The target was a protein from Cyanidiaceae red algae containing the uS7 domain of the small ribosomal subunit, and the sequence used may represent just one domain. The binding site was a mostly helical surface, with neighbouring loops and the start of the chain.

Target sequence: MSLYTADKVISKLANVIMRDGKKSLAHRIIDEAFWILKREHNVSDPAAYTLEAIEMVRPVVELAPHRVGGRSLQVPRPLSPQRSMSLAIRFLRDAVRGGRKERGAQRRLAAELVDIHRQEGVTMRRRTELHKLAEGNKAYAHL

Starting binder, a 113-residue nanobody: QVQLQESGGGLVQPGGSLRLSCAASGTDVGSNFMGWYRQAPGKERELVASINFEGETRYAESVEGRFTISRDNVKNTLYLQMNSLKPEDTAMYYCRDFRYNSWGQGTQVTVSS

Modelled complex:
């Protein structure tokens, strides 16, 4: 499975953060977060730092509904590389939008990226909880 | 204190193979996000292979199908099997433990006729 380049990951992140077609605003948020990473956290290459964080939080499994005998079960399914990357970036967006208390999207993004590198943060916890649920449902994986 | 020691580099002809090893202490290779990086002269260090907490592997497009990352949890050692080596694979190769942001000192791989 291929690694993404930092430029591709940042482009996908900007698209996912973007609201109302305002891509320049999404890029400004990312640029300001990068400035915070450099200045306050001694990160020399924020683009590479972001790629590394996303690779750390990529889930490997998701839960999908499956109907058996009138019941709806949550069945663990492996994720394709594209869906895994997409899901990780959406988890990060969700943390930036409403999952953290810092003032300003740029500060929430920078703080979340730092926490991911410490194996903490909203995004990492969400990955962990997804995998915990999938492990609990592994008996259904043959379906 | 985390210590990482790479070995297995050397001079090899194009098309040849090498197996790099990264012996670790002070960390658990089997449960951490681990990676192999390389740095060619005049270039930035790049991630070429990674193995995540669950053992899922990822590769840079330039090495996919030729390189294989693996680990031996008993020996607490990370490996990089490099096959079908090309001159552009010439670089210093580094092992990284992401949990502790720890790096080895590197092992040189040179692919030349």
């Amino acid at each position: 499975m291929s690694l993404y380049t930092a430029d591709k990951v940042i482009s996908k992140l900007a698209n996912v953060i973007m609201r109302d077609g305002k891509k320049s605003l999404a890029h400004r948020i990312i640029d300001e977060a990068f400035w915070i990473l450099k200045r306050e956290h001694n990160v020399s290459d924020p683009a590479a730092y972001t790629l590394e964080a996303i690779e750390m939080v990529r889930p490997v499994v998701e839960l999908a509904p499956h109907r058996v005998g009138g019941r709806s079960l949550q069945v663990p399914r492996p994720l394709s590389p594209q869906r895994s990357m997409s899901l990780a970036i959406r988890f990060l967006r969700d943390a930036v939008r409403g999952g953290r208390k810092e003032r300003g999207a740029q500060r929430r993004l920078a703080a979340e990226l730092v926490d991911i590198h410490r194996q903490e943060g909203v995004t990492m916890r969400r990955r962990t909880e997804l995998h915990k649920l999938a492990e609990g449902n592994k008996a259904y994986a043959h379906l | 204190q985390v210590q990482l020691q790479e070995s297995g580099g050397g001079l090899v002809q194009p098309g040849g193979s090498l197996r790099l090893s990264c012996a670790a202490s002070g960390t658990d290779v089997g449960s951490n996000f681990m990676g192999w990086y390389r740095q060619a002269p005049g270039k930035e260090r790049e991630l070429v292979a990674s193995i995540n907490f669950e053992g899922e592997t990822r590769y840079a497009e330039s090495v996919e199908g030729r390189f294989t990352i693996s680990r031996d949890n008993v020996k607490n050692t990370l490996y990089l099997q490099m096959n079908s080596l090309k001159p552009e694979d010439t670089a210093m190769y580094y092992c990284r433990d992401f949990r502790y942001n720890s790096w080895g000192q590197g092992t040189q791989v040179t692919v030349s006729s």

All structures and binding effects described here came from computation, not measurement. Residues are numbered sequentially along each chain, without an antibody numbering scheme. The nanobody met the target through its three variable loops, CDR1 to CDR3, and part of its framework. Each step mutated the template, meaning the best design so far, which was initially the starting binder.

## Step 1: Positions 50, 53 and 98

With Ser50Tyr and Phe53Tyr in CDR2 and Phe98Tyr in CDR3, the design scored far below the template. Ser50 had only grazed target Leu3, while Phe53 had packed against target Met56, Gln119 and Met124, and Phe98 against Glu52 and Met56. The variant had no reliable pose. Added bulk at 50 or hydroxyls near the greasy methionines may have been responsible.

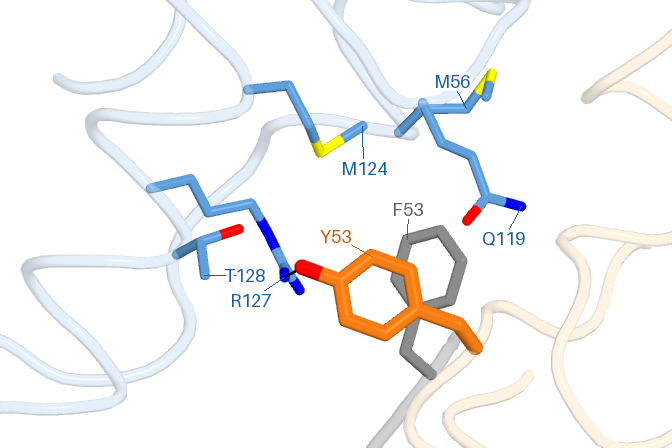
Phe53Tyr near target Met56, Gln119 and Met124, with the old side chain gray, the new one orange and target residues blue. Throughout, dashed lines are the polar contacts of just the one model drawn; the text counts only contacts that most of the models share.

## Step 2: Positions 31 and 100

Ser31Ala in CDR1 and Tyr100Leu in CDR3 made the nanobody far more likely to bind, by the model. Neither position touched the target consistently, before or after, so the effect was presumably indirect.

Elsewhere, binder Tyr37 gained packing against target Glu52, binder Leu47 reached target Leu51, and binder Arg58 hydrogen-bonded to the backbone of target Glu55. Binder Glu64 stopped packing on target Met1 and Ser2, and binder Glu44 no longer lay near the similarly charged target Asp45. Both mutations entered the template.

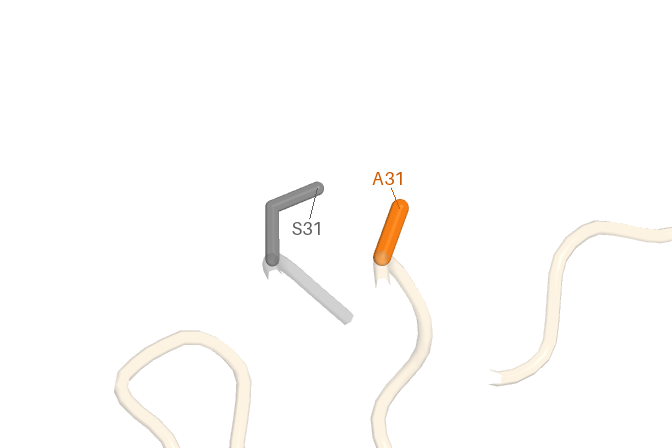
Ser31Ala, with no target residue close enough to be drawn.

## Step 3: Positions 59, 96 and 101

Tyr59Asn in CDR2, with Arg96Ser and Asn101Ser in CDR3, scored far below the template and left the pose uncertain. Tyr59 had made backbone hydrogen bonds with target Met1 and Leu3, and Asn101 had brushed target His41, Asn42 and Val43. Arg96 had formed a salt bridge with target Glu52, which serine cannot do, making that loss a plausible cause.

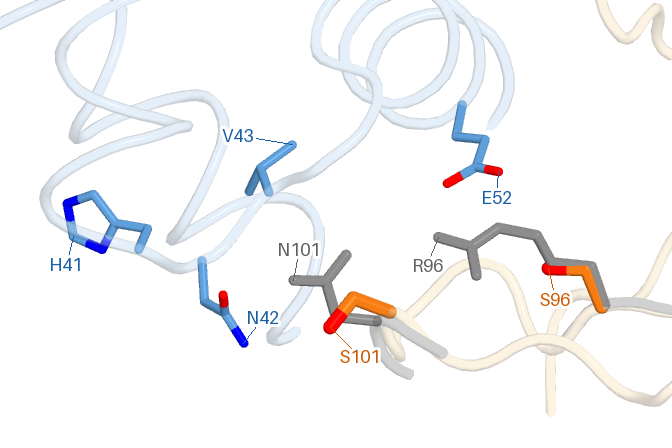
Asn101Ser and Arg96Ser overlaid on the template's pose, near target His41, Asn42, Val43 and Glu52.

## Step 4: Positions 58, 96 and 101

By the model, Arg58Ile, Arg96Tyr and Asn101Lys made binding much less likely. Binder Arg58, in CDR2, had packed against target Met1, Leu3 and Arg58 and formed a salt bridge with Glu55, despite positive target Arg58 and Arg127 nearby. No dependable pose emerged, perhaps because target Glu52 and Glu55 both lost their arginine partners. Lysine added a charge at the lightly contacting position 101, but evidently did not compensate.

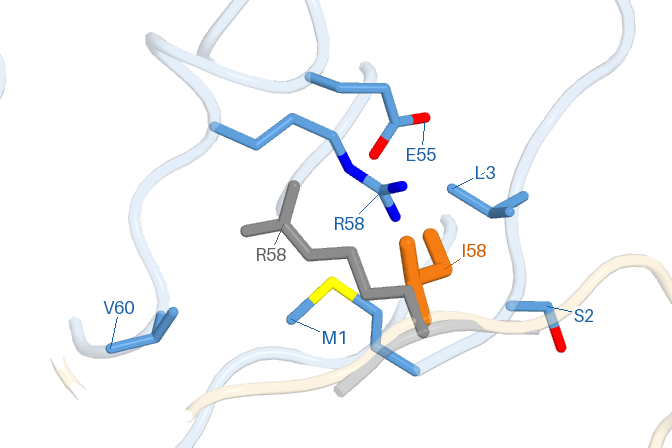
Arg58Ile overlaid on the template's pose, near target Met1, Leu3, Glu55 and Arg58.

## Step 5: Positions 33 and 56

Phe33Trp in CDR1 and Glu56Leu in CDR2 gave a design that scored far below the template. Phe33 had rested on target Glu55 and Met56, and binder Glu56 on target Met1. The variant could not be placed with confidence. Tryptophan may have fitted less well than phenylalanine, although the leucine could equally have mattered.

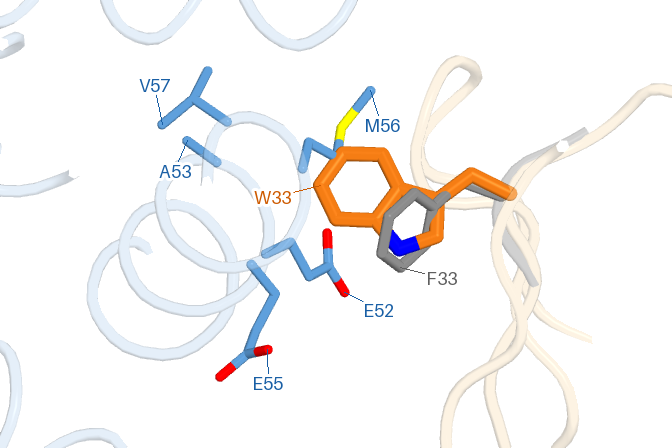
Phe33Trp overlaid on the template's pose, near target Glu52, Glu55 and Met56.

## Step 6: Positions 57 and 99

The pair Thr57Leu in CDR2 and Arg99Val in CDR3 was much less likely to bind, by the model. Thr57 had skimmed target Met1, and Arg99 had packed against target Gln119. In a different pose, Leu57 had no consistent partner and Val99 lay against target Glu129. The modest original contacts did not explain so large a drop.

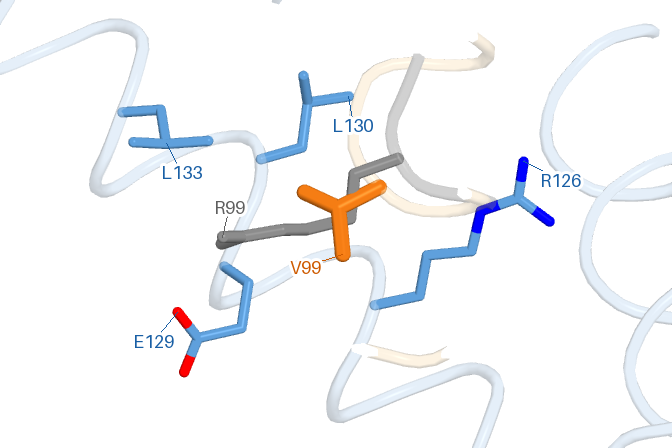
Arg99Val near target Arg126, Glu129 and Leu130, with the old binder overlaid on the new pose.

## Step 7: Positions 50, 52 and 58

Ser50Tyr, Asn52Phe and Arg58Trp, all in CDR2, put the design far below the template. Ser50 had lightly touched target Leu3, and Asn52 target Val60 and Arg127. Large rings may have crowded these spots, while tryptophan could not retain the salt bridge to target Glu55. The pose was unresolved.

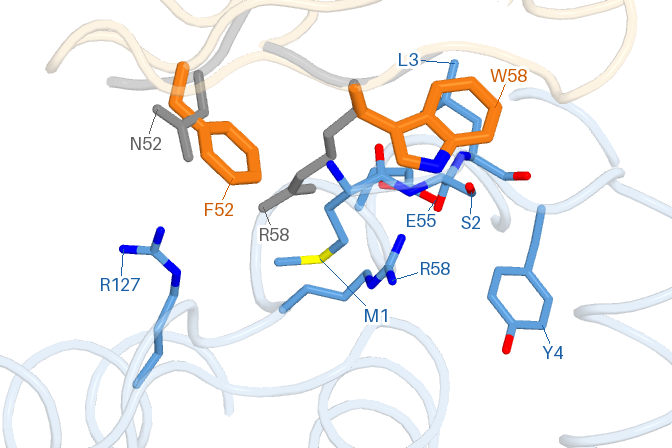
Arg58Trp and Asn52Phe overlaid on the template's pose, near target Met1, Leu3, Glu55 and Arg127.

## Step 8: Positions 58 and 59

Arg58Leu with Tyr59Glu also scored far below the template, without a trustworthy pose. These neighbours had held target Met1 and Leu3 through packing and backbone hydrogen bonds. Leucine could not pair with target Glu55, and the new glutamate made the binder more negative, which probably suited this acidic patch poorly.

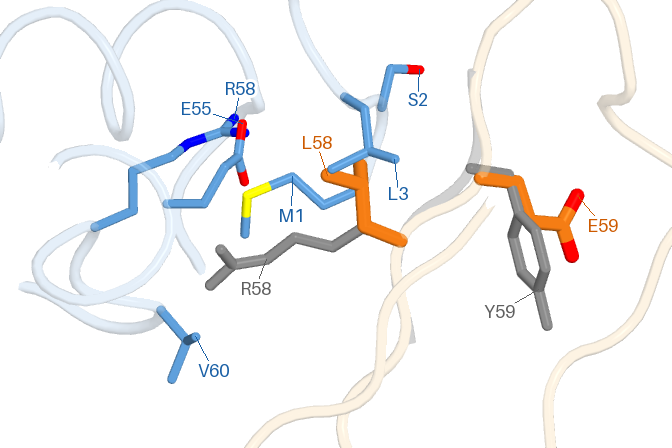
Arg58Leu and Tyr59Glu overlaid on the template's pose, near target Met1, Leu3 and Glu55.

## Step 9: Positions 54 and 58

Binding was less likely, by the model, after Glu54Trp and Arg58Asn in CDR2. The salt bridges from Glu54 to target Arg127 and from binder Arg58 to target Glu55 were lost, and the pose changed. Trp54 packed against target Arg58, Val60, Ser80, Pro81 and Ser84 and hydrogen-bonded to the Leu79 backbone, while Asn58 only grazed target Ser2 and Leu51. The new packing apparently did not make up for the losses.

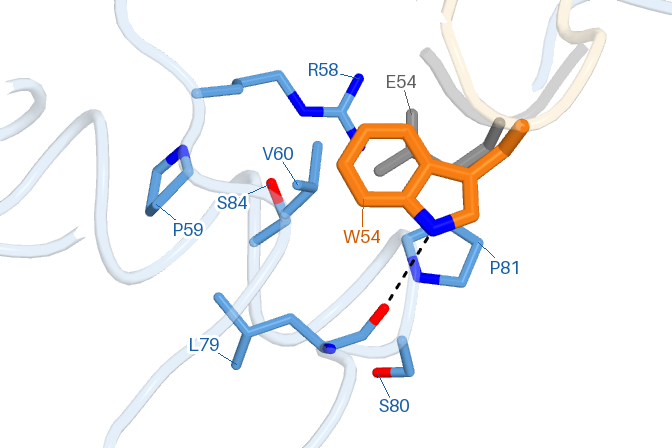
Glu54Trp near target Arg58, Val60, Leu79 and Pro81, with the old binder overlaid on the new pose.

## Step 10: Positions 50 and 58

Ser50Phe and Arg58Gln scored far below the template, and no convincing pose was found. Glutamine can donate hydrogen bonds but lacks the charge that had paired with target Glu55. As in steps 1 and 7, a ring also replaced the small serine beside target Leu3, so either change could have been responsible.

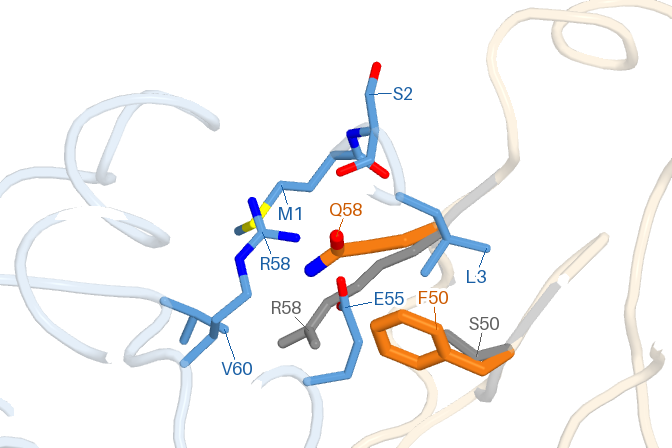
Arg58Gln and Ser50Phe overlaid on the template's pose, near target Met1, Leu3 and Glu55.

## Step 11: Positions 53, 59 and 101

Together, Phe53Gly, Tyr59Phe and Asn101Leu scored above the template. Glycine gave up the packing on target Met56, Gln119 and Met124, so that ring was dispensable in this combination. Phe59 kept the backbone hydrogen bond with target Leu3, though not with Met1. Leu101 still brushed target His41, Asn42 and Val43 and now reached Tyr49, a partly nonpolar patch that may suit leucine. No single mutation could be credited, and all three were carried forward.

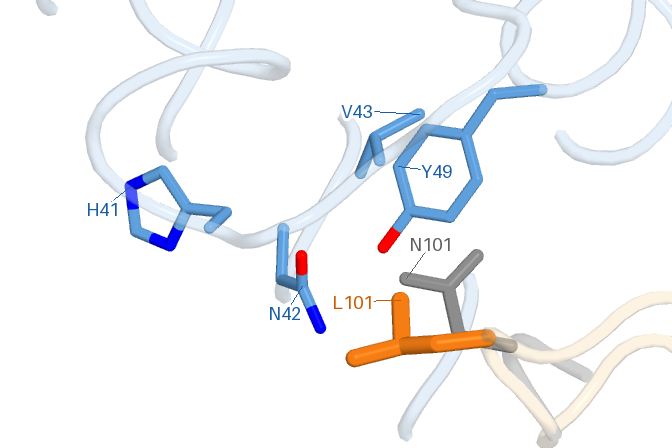
Asn101Leu beside target His41, Asn42, Val43 and Tyr49.

## Step 12: Positions 33 and 57

Phe33Lys and Thr57Gly left the design far less likely to bind, by the model, and its placement uncertain. Lysine removed the flat ring that had covered target Glu55 and Met56, and its charge may have suited the methionine poorly. Thr57 had made only slight contact with target Met1, but glycine could have loosened CDR2.

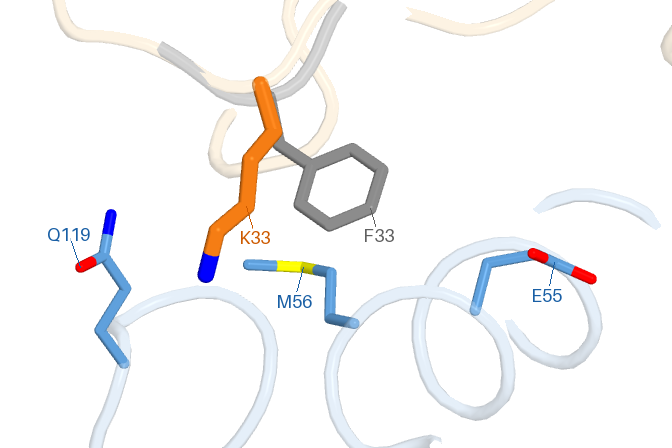
Phe33Lys overlaid on the template's pose, near target Glu55, Met56 and Gln119.

## Step 13: Positions 59, 99 and 101

Arg99Tyr, combined with the reversions Phe59Tyr and Leu101Asn, scored far below the template. The nanobody docked differently, and the backbone of residue 59 bonded to target Arg39 instead of Leu3. Tyr99 packed on target Ile10, Ser11 and His27, whereas Arg99 had skimmed His117 and Gln119. Residue 101 left the patch around target Tyr49 to graze Ala6, Asp7 and Leu51. Since Tyr59 and Asn101 had previously supported the original pose, suspicion fell on Tyr99, without proof.

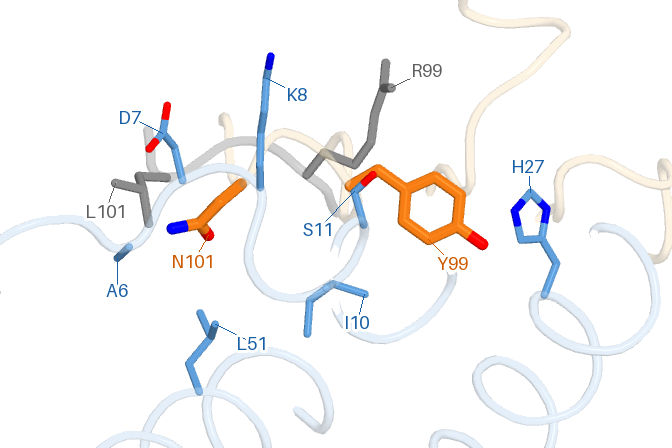
Arg99Tyr and Leu101Asn near target Asp7, Ile10, Ser11 and His27, with the old binder overlaid on the new pose.

## Step 14: Positions 57 and 58

The model rated Thr57Gly with Arg58His much less likely to bind, and offered no firm pose. Histidine is shorter than arginine and mostly neutral, so it probably could not sustain the salt bridge to target Glu55. Glycine, which again replaced the threonine beside target Met1, may have contributed.

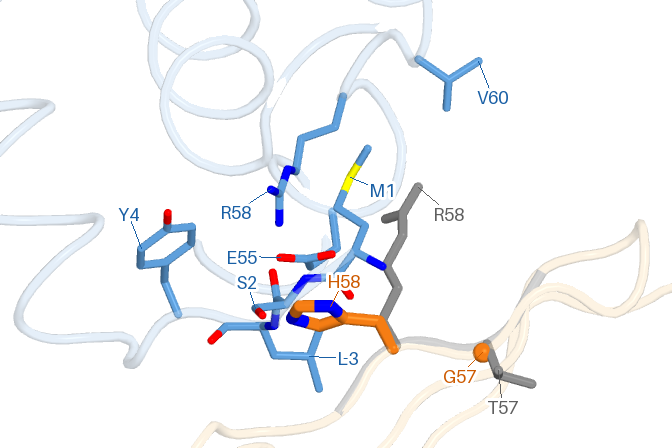
Arg58His and Thr57Gly overlaid on the template's pose, near target Met1, Leu3 and Glu55.

## Step 15: Positions 33, 58 and 99

A design carrying Phe33Leu, Arg58Ser and Arg99His scored far below the template. In its altered pose, Leu33 packed on target Leu51, Glu52 and Glu55 but lost Met56. Ser58 hydrogen-bonded to target Asp45, having left Met1, Leu3 and Glu55. His99 moved from target His117 and Gln119 to pack on Glu55, Arg58 and Val60, adding hydrogen bonds to the target backbone. These contacts seemingly could not replace the original ring packing and salt bridge.

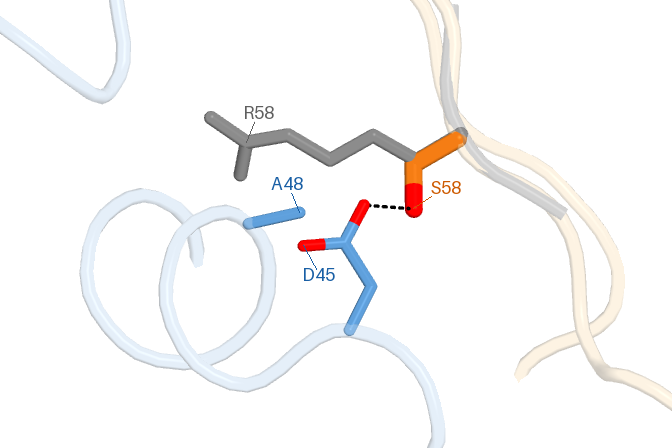
Arg58Ser near target Asp45 and Ala48, with the old binder overlaid on the new pose.

## What the predictions favored

The best design came from step 11 and carried Ser31Ala, Phe53Gly, Tyr59Phe, Tyr100Leu and Asn101Leu. It scored far above the starting binder, with a confidently predicted interface.

Final sequence: QVQLQESGGGLVQPGGSLRLSCAASGTDVGANFMGWYRQAPGKERELVASINGEGETRFAESVEGRFTISRDNVKNTLYLQMNSLKPEDTAMYYCRDFRLLSWGQGTQVTVSS

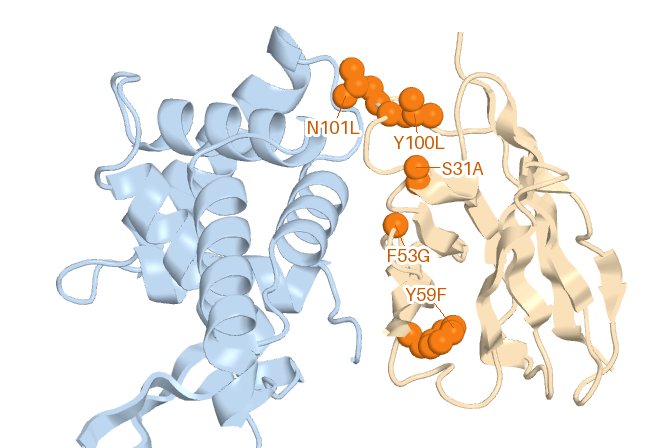
The whole final complex, with the target pale blue, the binder pale orange and side chains that differ from the start as orange spheres.

The predictions favored positive side chains facing the target's acidic residues: binder Arg58 with Glu55, Arg96 with Glu52, and framework Arg45 with Asp45. They also favored nonpolar cover, with binder Phe33 and Phe98 on target Met56, Leu47 on Leu3 and Leu51, and Tyr37 and Trp103 on Ala48. Binder Tyr37 additionally hydrogen-bonded to target Glu52, and the backbone of an aromatic residue at 59 bonded to target Leu3.

Every design that replaced binder Phe33, Thr57, Arg58, Arg96 or Arg99, or put a ring at 50, scored lower, although each carried other mutations too. The predictions thus favored avoiding those changes, preserving the salt bridges and central packing, and making adjustments at positions with light or dispensable contacts, such as 31, 53, 100 and 101.